# Binding a strand edge on a DUF4288 domain

A tyrosine marked the middle of this site, on a short strand whose backbone was available to pair with another protein. The target was a DUF4288 domain-containing protein from Pseudomonadota, possibly just one domain of it, and the binder was a 90-residue minibinder. All structures and binding effects described here came from computation, with nothing measured.

Target sequence: MWYCAHAIFYYKYANQESFLTHENVYLISAENEDAALLAAEKIAKENEDLNEDGHLYLNDIPAAYVFAGIRKLIEIETNSDTAQGKIISGVEVTYSEMEVDTLEEVVDLADGKFVNILYRE

Starting binder: GIRYELSKKNRALLEELARSSDPDVAASAREVLAFFDGRAVRFEDGGPAAIQFIIQLRRHLLALQQGDPEALRQLVPMFQRFRNYFLPSR

Predicted structure:
């Protein structure tokens, strides 16, 4: 079965006042949801950079790139006549649910512009 | 912005590999070292391209540390593709 995992990462450095955060999305093949979660957590831990050798800097400050957790895990629907259990063009792999205040903000979001959102899921 | 420097440990490893009796290993190690000659990898922000490059770089450097020279064959074309991100240190 195919799953989509949303892994939250952030940059960590001394005396920080804000947290640059990434939602990294992984495609996972697993037998079930519990196995998919374990696989996603393993991949995310492997993708950390804890800056052990003093090689990574954010704005000239030594920084780590840290895994915070799996925000959500979605089983991808692949049983349609077109997909036949595979990941092919047109299969929905994941989504995000957001809320904005105005139609203009919906259009701005669709155009890739900066928009304040309530990140629901 | 993001800056990634070649650590002293990894530089020493690459310098040892540059003296390898295997000429393909030695040539690849010298090419990787040349990218870091007075330079570091820099990105304007910590966006997805920067993180994917840094993750892959870390994976291949760890593989070299564990004695897998195949990592050099992966690093050279990756660095050539990203050569514009190698900018003067400091």
């Amino acid at each position: 079965m195919w799953y989509c995992a949303h892994a939250i990462f952030y940059y960590k450095y001394a005396n920080q006042e804000s947290f640059l955060t990434h939602e990294n999305v992984y495609l996972i093949s697993a037998e079930n949801e519990d196995a998919a979660l374990l696989a996603a957590e393993k991949i995310a831990k492997e993708n950390e950079d804890l800056n052990e050798d003093g090689h990574l800097y954010l704005n000239d400050i030594p920084a780590a790139y840290v895994f915070a957790g799996i925000r959500k895990l979605i089983e991808i629907e692949t049983n349609s006549d077109t997909a036949q259990g595979k990941i092919i063009s047109g299969v929905e792999v994941t989504y995000s649910e957001m809320e904005v205040d105005t139609l203009e903000e919906v259009v701005d979001l669709a155009d890739g512009k900066f928009v304040n959102i309530l990140y629901r899921e | 912005g993001i800056r990634y420097e070649l650590s002293k440990k990894n530089r020493a490893l690459l310098e040892e590999l540059a003296r390898s009796s295997d000429p393909d290993v030695a040539a690849s190690a010298r090419e990787v070292l040349a990218f870091f000659d007075g330079r570091a990898v820099r990105f304007e922000d910590g966006g997805p391209a920067a993180i994917q490059f840094i993750i892959q770089l870390r994976r291949h450097l760890l593989a070299l540390q564990q004695g897998d020279p195949e990592a050099l064959r992966q690093l050279v074309p990756m660095f050539q593709r990203f050569r514009n991100y190698f900018l003067p240190s400091r």

The binder's first strand ran alongside that tyrosine, the target's Tyr57. Binder residues Gly1, Arg3 and Glu5 made backbone hydrogen bonds with the target's Asn59, Tyr57 and His55, respectively. Nearby, the binder's Gly46 loop met the target's His22, and its third helix reached the target's Tyr65, Asn47 and Asp49.

Each step applied a few binder mutations to the template, meaning the best design up to that point, and was judged against it.

## The paired strand and its arginine

As for Arg3Tyr + Ile55Val, the binder ended up binding worse in the prediction. The binder's Arg3 had lain against the target's Tyr57 and formed a salt bridge with the target's Asp60. Tyrosine preserved the backbone pairing and the ring contact, but had no charge to offer the aspartate. On the third helix, the shorter valine only grazed the target's Asn47, which isoleucine had rested against. Either loss could have outweighed the hydrogen bonds gained elsewhere, and the template stayed.

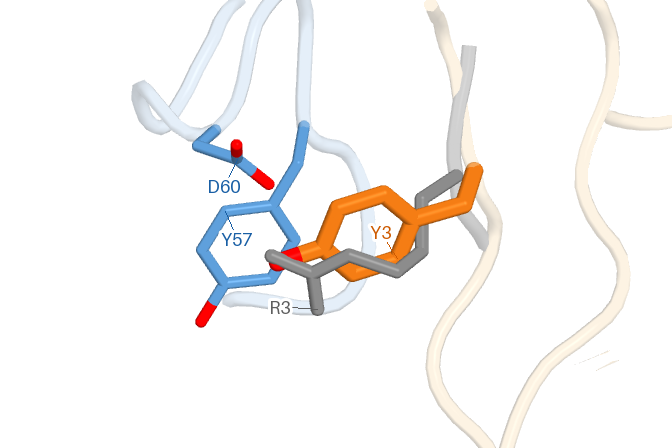
Arg3Tyr beside the target's Tyr57 and Asp60, with the old side chain in gray, the new one in orange and target residues in blue. Here and below, any dashes link polar atoms that lie close in one sampled model; some don't hold up in repeat predictions, and the text doesn't count them.

The short version for Arg3Met + Glu5Asp + Ile55Ala was likely much worse binding. The model could not place this variant reliably, so there were no new contacts to read. Methionine could not have kept the salt bridge to the target's Asp60, and the other mutations shortened side chains that had touched the target's Tyr57 and Asn47. The blame could not be divided.

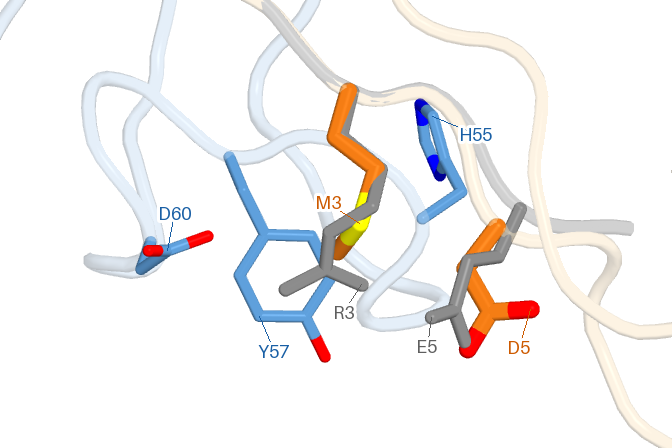
Arg3Met and Glu5Asp with the target's His55, Tyr57 and Asp60.

With Arg3Phe + Gly46Gln + Arg58His, binding to the target dropped steeply, per the model. Again no trustworthy complex emerged. Besides removing the charge at position 3, this step changed the binder's contact with the target's Asp49 and replaced the glycine whose backbone had bonded to the target's His22. Glycine can adopt backbone angles that other residues find costly, so glutamine may have distorted that loop.

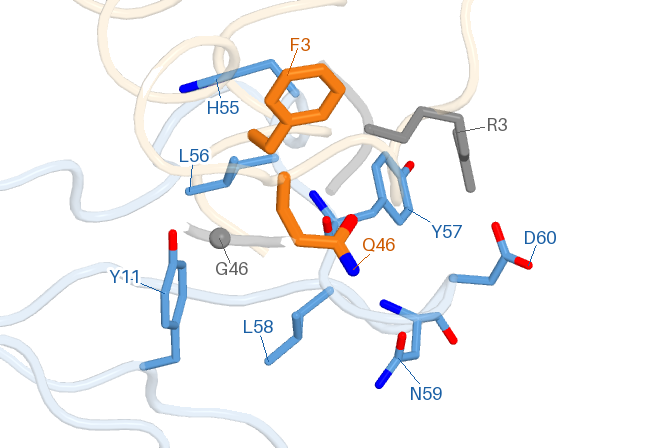
Arg3Phe and Gly46Gln, laid onto the template's pose, with target residues including Tyr11, Tyr57 and Asp60.

## The third helix and the acidic loop

The Ile54Ala + Arg58His variant, modelled with the target, was seemingly a stronger binder and became the template. The binder's Ile54 had made only glancing contact with the target's Asp49 and Leu56, so alanine gave up little. Where the binder's Arg58 had leaned on Asp49, histidine hydrogen-bonded to the target's Asp53 and sat against its His55. The binder's Arg42 also gained a salt bridge to the target's Asp60, and its Gly46 a backbone bond to the target's Tyr11, although some packing was lost. Trimming position 54 may have let the helix settle differently, but neither mutation was tested alone.

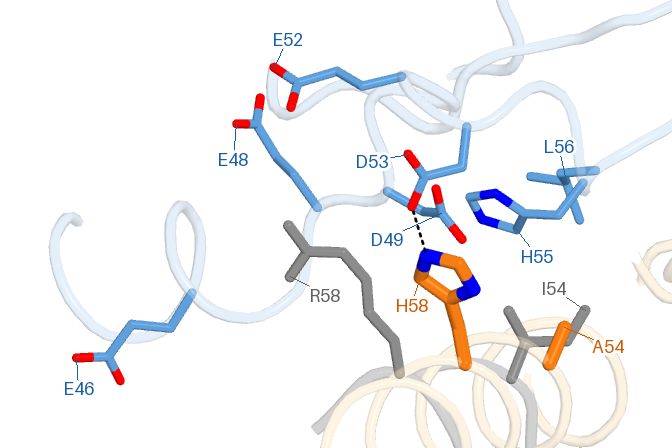
Arg58His and Ile54Ala near the target's Asp49, Asp53, His55 and Leu56.

As for Ala50Pro + His58Arg, the binder was predicted to bind about as well as before, and the template was kept. Position 50 had no lasting target contact with either residue. The restored arginine gave up the hydrogen bond to the target's Asp53 and merely brushed its Asp49 and His55, while the binder's Ile55 and Arg59 regained contact with the target's Asn47. This even trade suggested that histidine had not been essential to the previous gain.

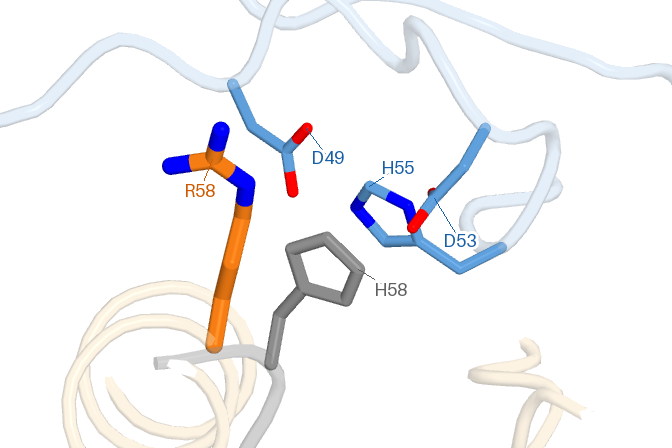
His58Arg with the target's Asp49, Asp53 and His55.

## The hydrophobic patch around the target's Tyr11

For Ile2Arg + Leu62Asn, the likely result was much worse binding. The model found no convincing arrangement of the pair. The binder's Ile2 had rested on the target's Tyr11, in a largely nonpolar neighborhood where a charged group would be costly to bury. The binder's Leu62 had scarcely reached the target's Asp53, though asparagine there could have destabilized the helix.

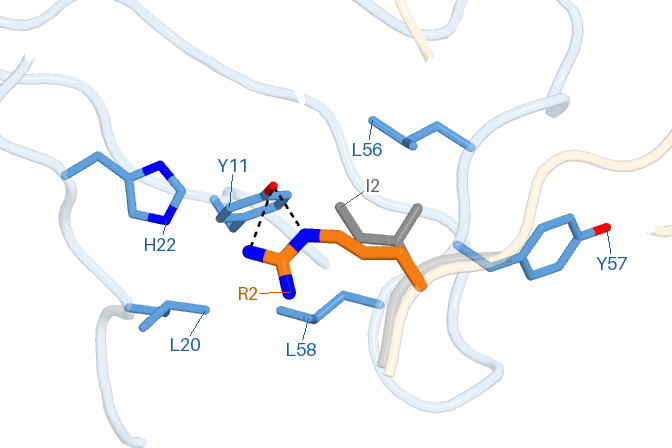
Ile2Arg among the target's Tyr11, Leu20, His22, Leu56 and Leu58.

With Ile2Leu + Tyr4Trp + His58Arg, modelled binding fell sharply. Leucine added the target's Leu56 to the existing Tyr11 contact, and tryptophan spread from the target's His55 onto its Asp49 and Leu56. The whole binder shifted, however. Its Arg58 now bonded to the backbone of the target's Glu46 and Glu48, while the links from its Glu5, Arg42 and Gly46 to the target's Tyr57, Asp60 and Tyr11 were weakened or lost. The bulky indole may have gained its contacts by pushing the binder out of position.

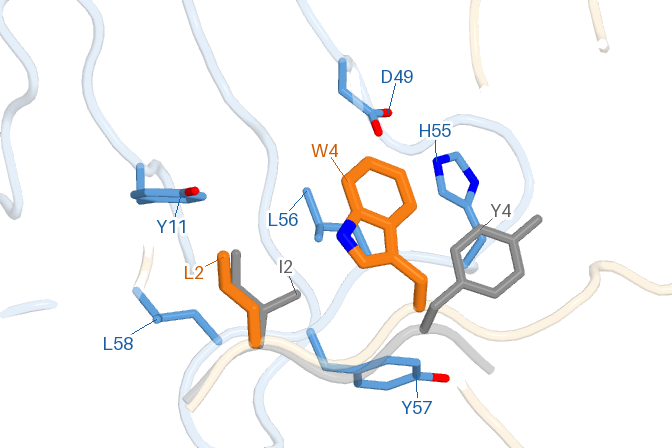
Ile2Leu and Tyr4Trp with the target's Tyr11, Asp49, His55 and Leu56.

In the model, the Arg3Val + Gly47Ala + Ile51Gln variant appeared to be a weaker binder. Valine kept the strand paired but lost the salt bridge to the target's Asp60. The binder's Ile51 had nestled among the target's Tyr11, Leu56 and Tyr65; glutamine hydrogen-bonded to Tyr11 and touched the target's His22, but let go of Leu56. Alanine lost the faint contacts of the binder's Gly47, and the neighboring Gly46 lost its backbone bonds to Tyr11 and His22. The new polar contact apparently could not repay all that.

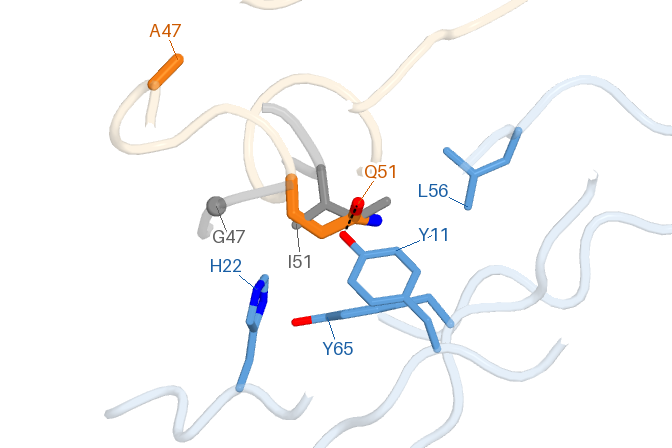
Ile51Gln and Gly47Ala with the target's Tyr11, His22, Leu56 and Tyr65.

As for Ile2Leu + Glu16Arg + His58Arg, the binder ended up with better predicted binding, and this became the template. Leucine reached the target's Leu56 and Leu58 as well as Tyr11. Arginine at 58 exchanged the Asp53 contact for a salt bridge with the target's Asp49 and a hydrogen bond to the backbone of its Glu48, a good chemical match for this acidic stretch. Position 16 stayed clear of the target. This variant differed from the tryptophan one only at positions 4 and 16, which strengthened the suspicion against tryptophan without excluding a benefit from Glu16Arg.

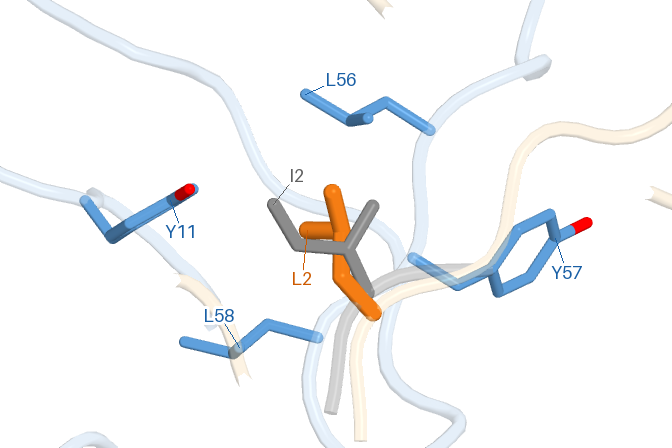
Ile2Leu with the target's Tyr11, Leu56, Tyr57 and Leu58.

The verdict on Tyr4Arg + Glu31Asn + Ile51Phe was probably far worse binding. No dependable pose was obtained. Arginine removed the ring that had lain against the target's His55, and phenylalanine may have been too large for the space isoleucine had filled by the target's Tyr11 and Tyr65. The binder's Glu31 had been off the interface.

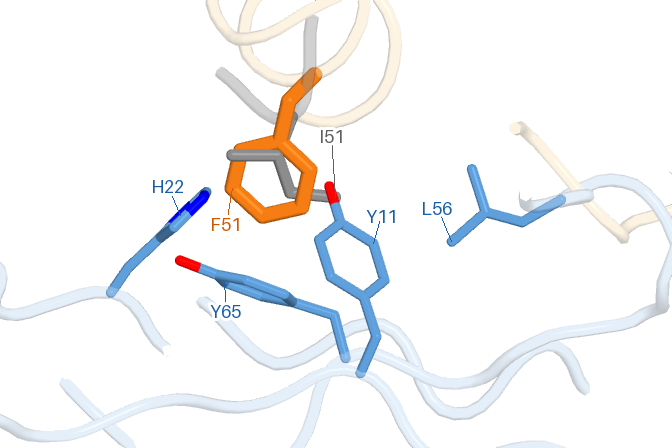
Ile51Phe, laid onto the template's pose, with the target's Tyr11, His22, Leu56 and Tyr65.

## Where strand and helix flank the patch

With Tyr4Phe + Arg59Gln, binding to the target held steady in the model, and the template was unchanged. Phenylalanine met the target's His55 just as tyrosine had, suggesting that the hydroxyl was dispensable. Glutamine kept the arginine's hydrogen bond to the backbone of the target's Glu46 and lost the one to its Asn47, at no evident overall cost.

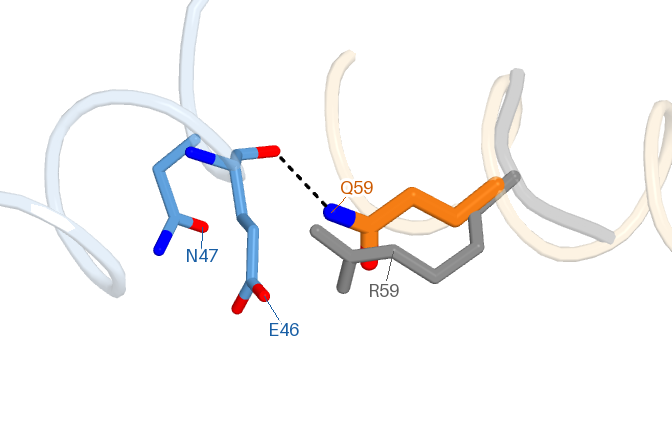
Arg59Gln beside the target's Glu46 and Asn47.

The Leu2Ile + Glu5Asp + Leu72Ala variant was modelled as a much weaker binder. Isoleucine kept the target's Tyr11 and Leu58 but lost its Leu56, while aspartate retained the glutamate's contacts. Despite some gains elsewhere, the binder's Gly46 lost its bonds to the target's Tyr11 and His22, and its Ile55 left the target's Tyr65. The binder's Leu72 had not touched the target, so any harm from alanine would have been indirect, perhaps through looser packing of the binder's own helices.

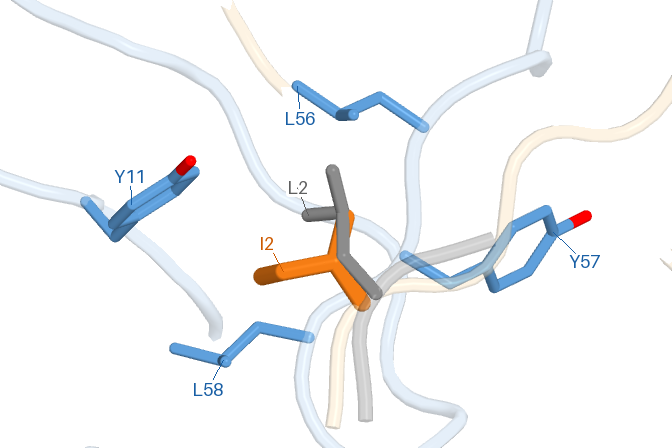
Leu2Ile with the target's Tyr11, Leu56, Tyr57 and Leu58.

As for Leu2Ser + Arg3Gln + Ile51Asn, the binder came out far worse in predicted binding. Its placement was too uncertain to interpret. Both nonpolar side chains against the target's Tyr11 had become polar, and the charge facing the target's Asp60 was gone, which plausibly left too little to anchor the strand.

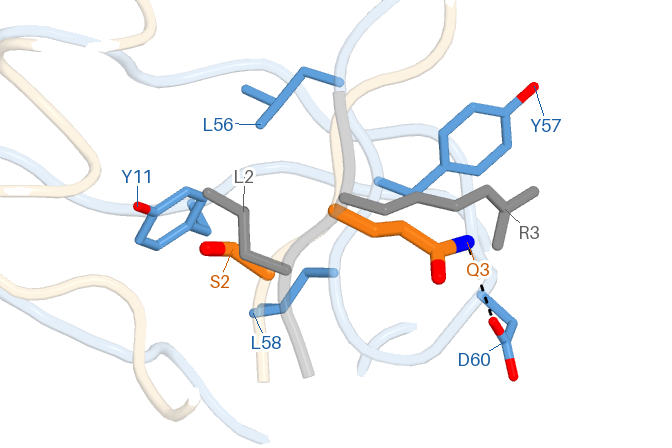
Arg3Gln and Leu2Ser with the target's Tyr11, Leu56, Tyr57, Leu58 and Asp60.

In short, Leu2Ile + Pro48Asp + Ile55Asp likely bound much worse. The model settled on no clear complex. The binder's Pro48 had lightly touched the target's His22, and its Ile55 had lain against the target's Asn47 and Tyr65. Aspartate at 55 would have replaced that packing with negative charge near an already acidic surface. Isoleucine at 2 seemed an insufficient explanation, since earlier templates had docked with it.

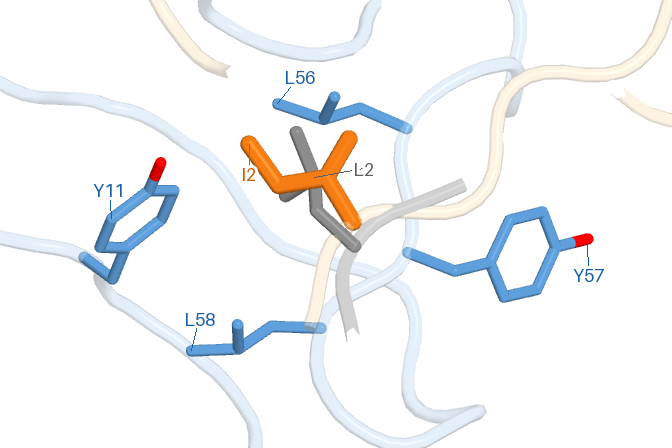
Leu2Ile, laid onto the template's pose, with the target's Tyr11, Leu56, Tyr57 and Leu58.

With Leu2Ile + Glu5Asp + Arg39Glu, computed binding dropped a long way. There was no credible pose, and the template's contacts did little to explain why: the strand mutations were conservative, and the binder's Arg39 had no steady partner on the target. Reversing that charge may have made the binder less compatible with an acidic target.

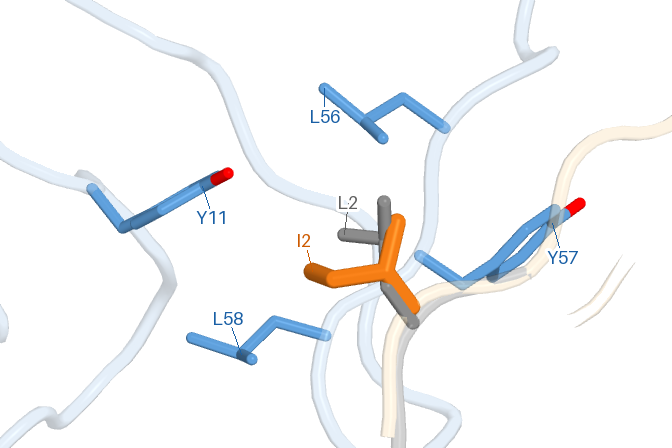
Leu2Ile shown against the target's Tyr11, Leu56, Tyr57 and Leu58.

## The strand ends and the glycine loop

The Tyr4Phe + Glu5Asp + Ala50Pro variant was a stronger binder according to the model, and became the template. Phenylalanine and aspartate preserved their predecessors' contacts with the target's His55 and Tyr57, and proline made none. The changes lay elsewhere: the binder's Pro48 closed on the target's His22 and its Ile51 on the target's Leu56, while its Leu2 released the target's Leu58. Proline near the start of the third helix may have steadied that region, though it had brought no net gain when paired with His58Arg. Glu5Asp, present in several poor variants, was evidently tolerable here.

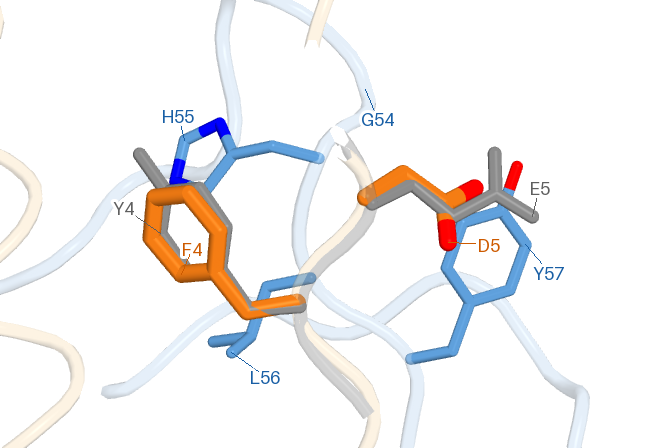
Glu5Asp and Tyr4Phe along the target's Gly54, His55, Leu56 and Tyr57.

The short version for Gly1Leu + Gly46Thr was likely worse binding, so the template stood. Leucine kept the glycine's backbone hydrogen bonds to the target's Asn59. Threonine, by contrast, lost the backbone bonds to the target's Tyr11 and His22 and found nothing in their place, making position 46 the likelier culprit.

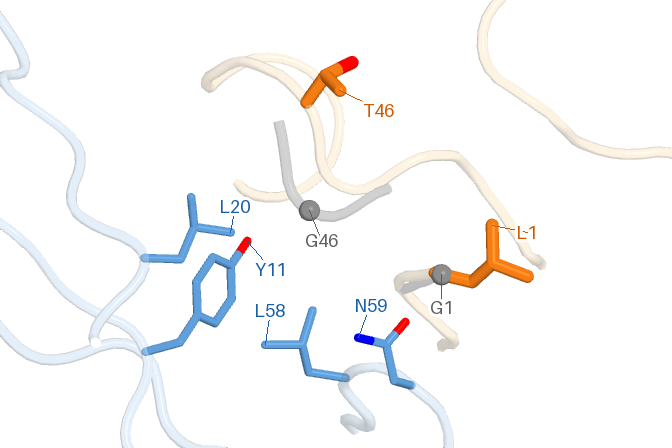
Gly1Leu and Gly46Thr with the target's Tyr11, Leu20, Leu58 and Asn59.

## What the target wanted

The best design overall carried Ile2Leu + Tyr4Phe + Glu5Asp + Glu16Arg + Ala50Pro + Ile54Ala, with position 58 back at its original arginine. It had a confidently modelled interface and was predicted to bind far better than the starting design.

Final binder: GLRFDLSKKNRALLERLARSSDPDVAASAREVLAFFDGRAVRFEDGGPAPIQFAIQLRRHLLALQQGDPEALRQLVPMFQRFRNYFLPSR

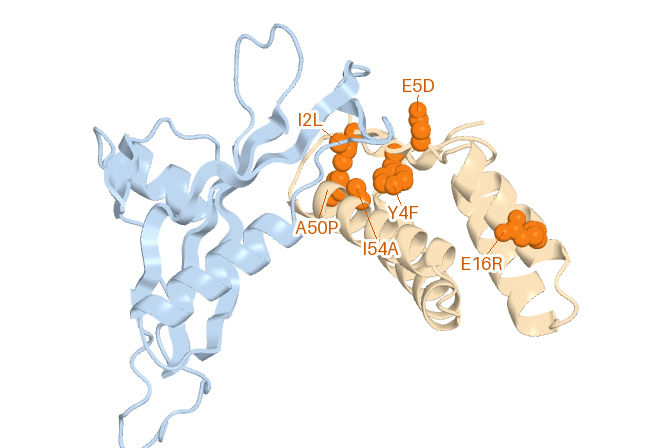
The final complex, with the target in pale blue, the binder in pale orange and side chains differing from the start as orange spheres.

The predictions favored a binder strand whose residues 1, 3 and 5 paired through their backbone with the target's Asn59, Tyr57 and His55. Arginine suited position 3, where it could cover Tyr57 and reach the target's Asp60; every variant replacing it fared worse, though always with other mutations. Position 4 took phenylalanine or tyrosine against His55, and position 5 accepted either acidic residue.

They also favored medium-sized aliphatic side chains over the target's Tyr11, Leu56 and Tyr65: leucine at binder position 2 and isoleucine at 51 and 55. Glycine at 46 let the backbone bond to the target's Tyr11 and His22, with the binder's Pro48 alongside. The helix's polar positions were more forgiving, accepting arginine or histidine at 58 and arginine or glutamine at 59, next to a small alanine at 54.

The changes to avoid, as far as these combined mutations could show, were polar or charged residues at binder positions 2, 51 and 55, oversized rings at 4 and 51, a smaller side chain at 55, replacement of Gly46, loss of the positive charge at 3, and perhaps added negative charge facing this acidic target.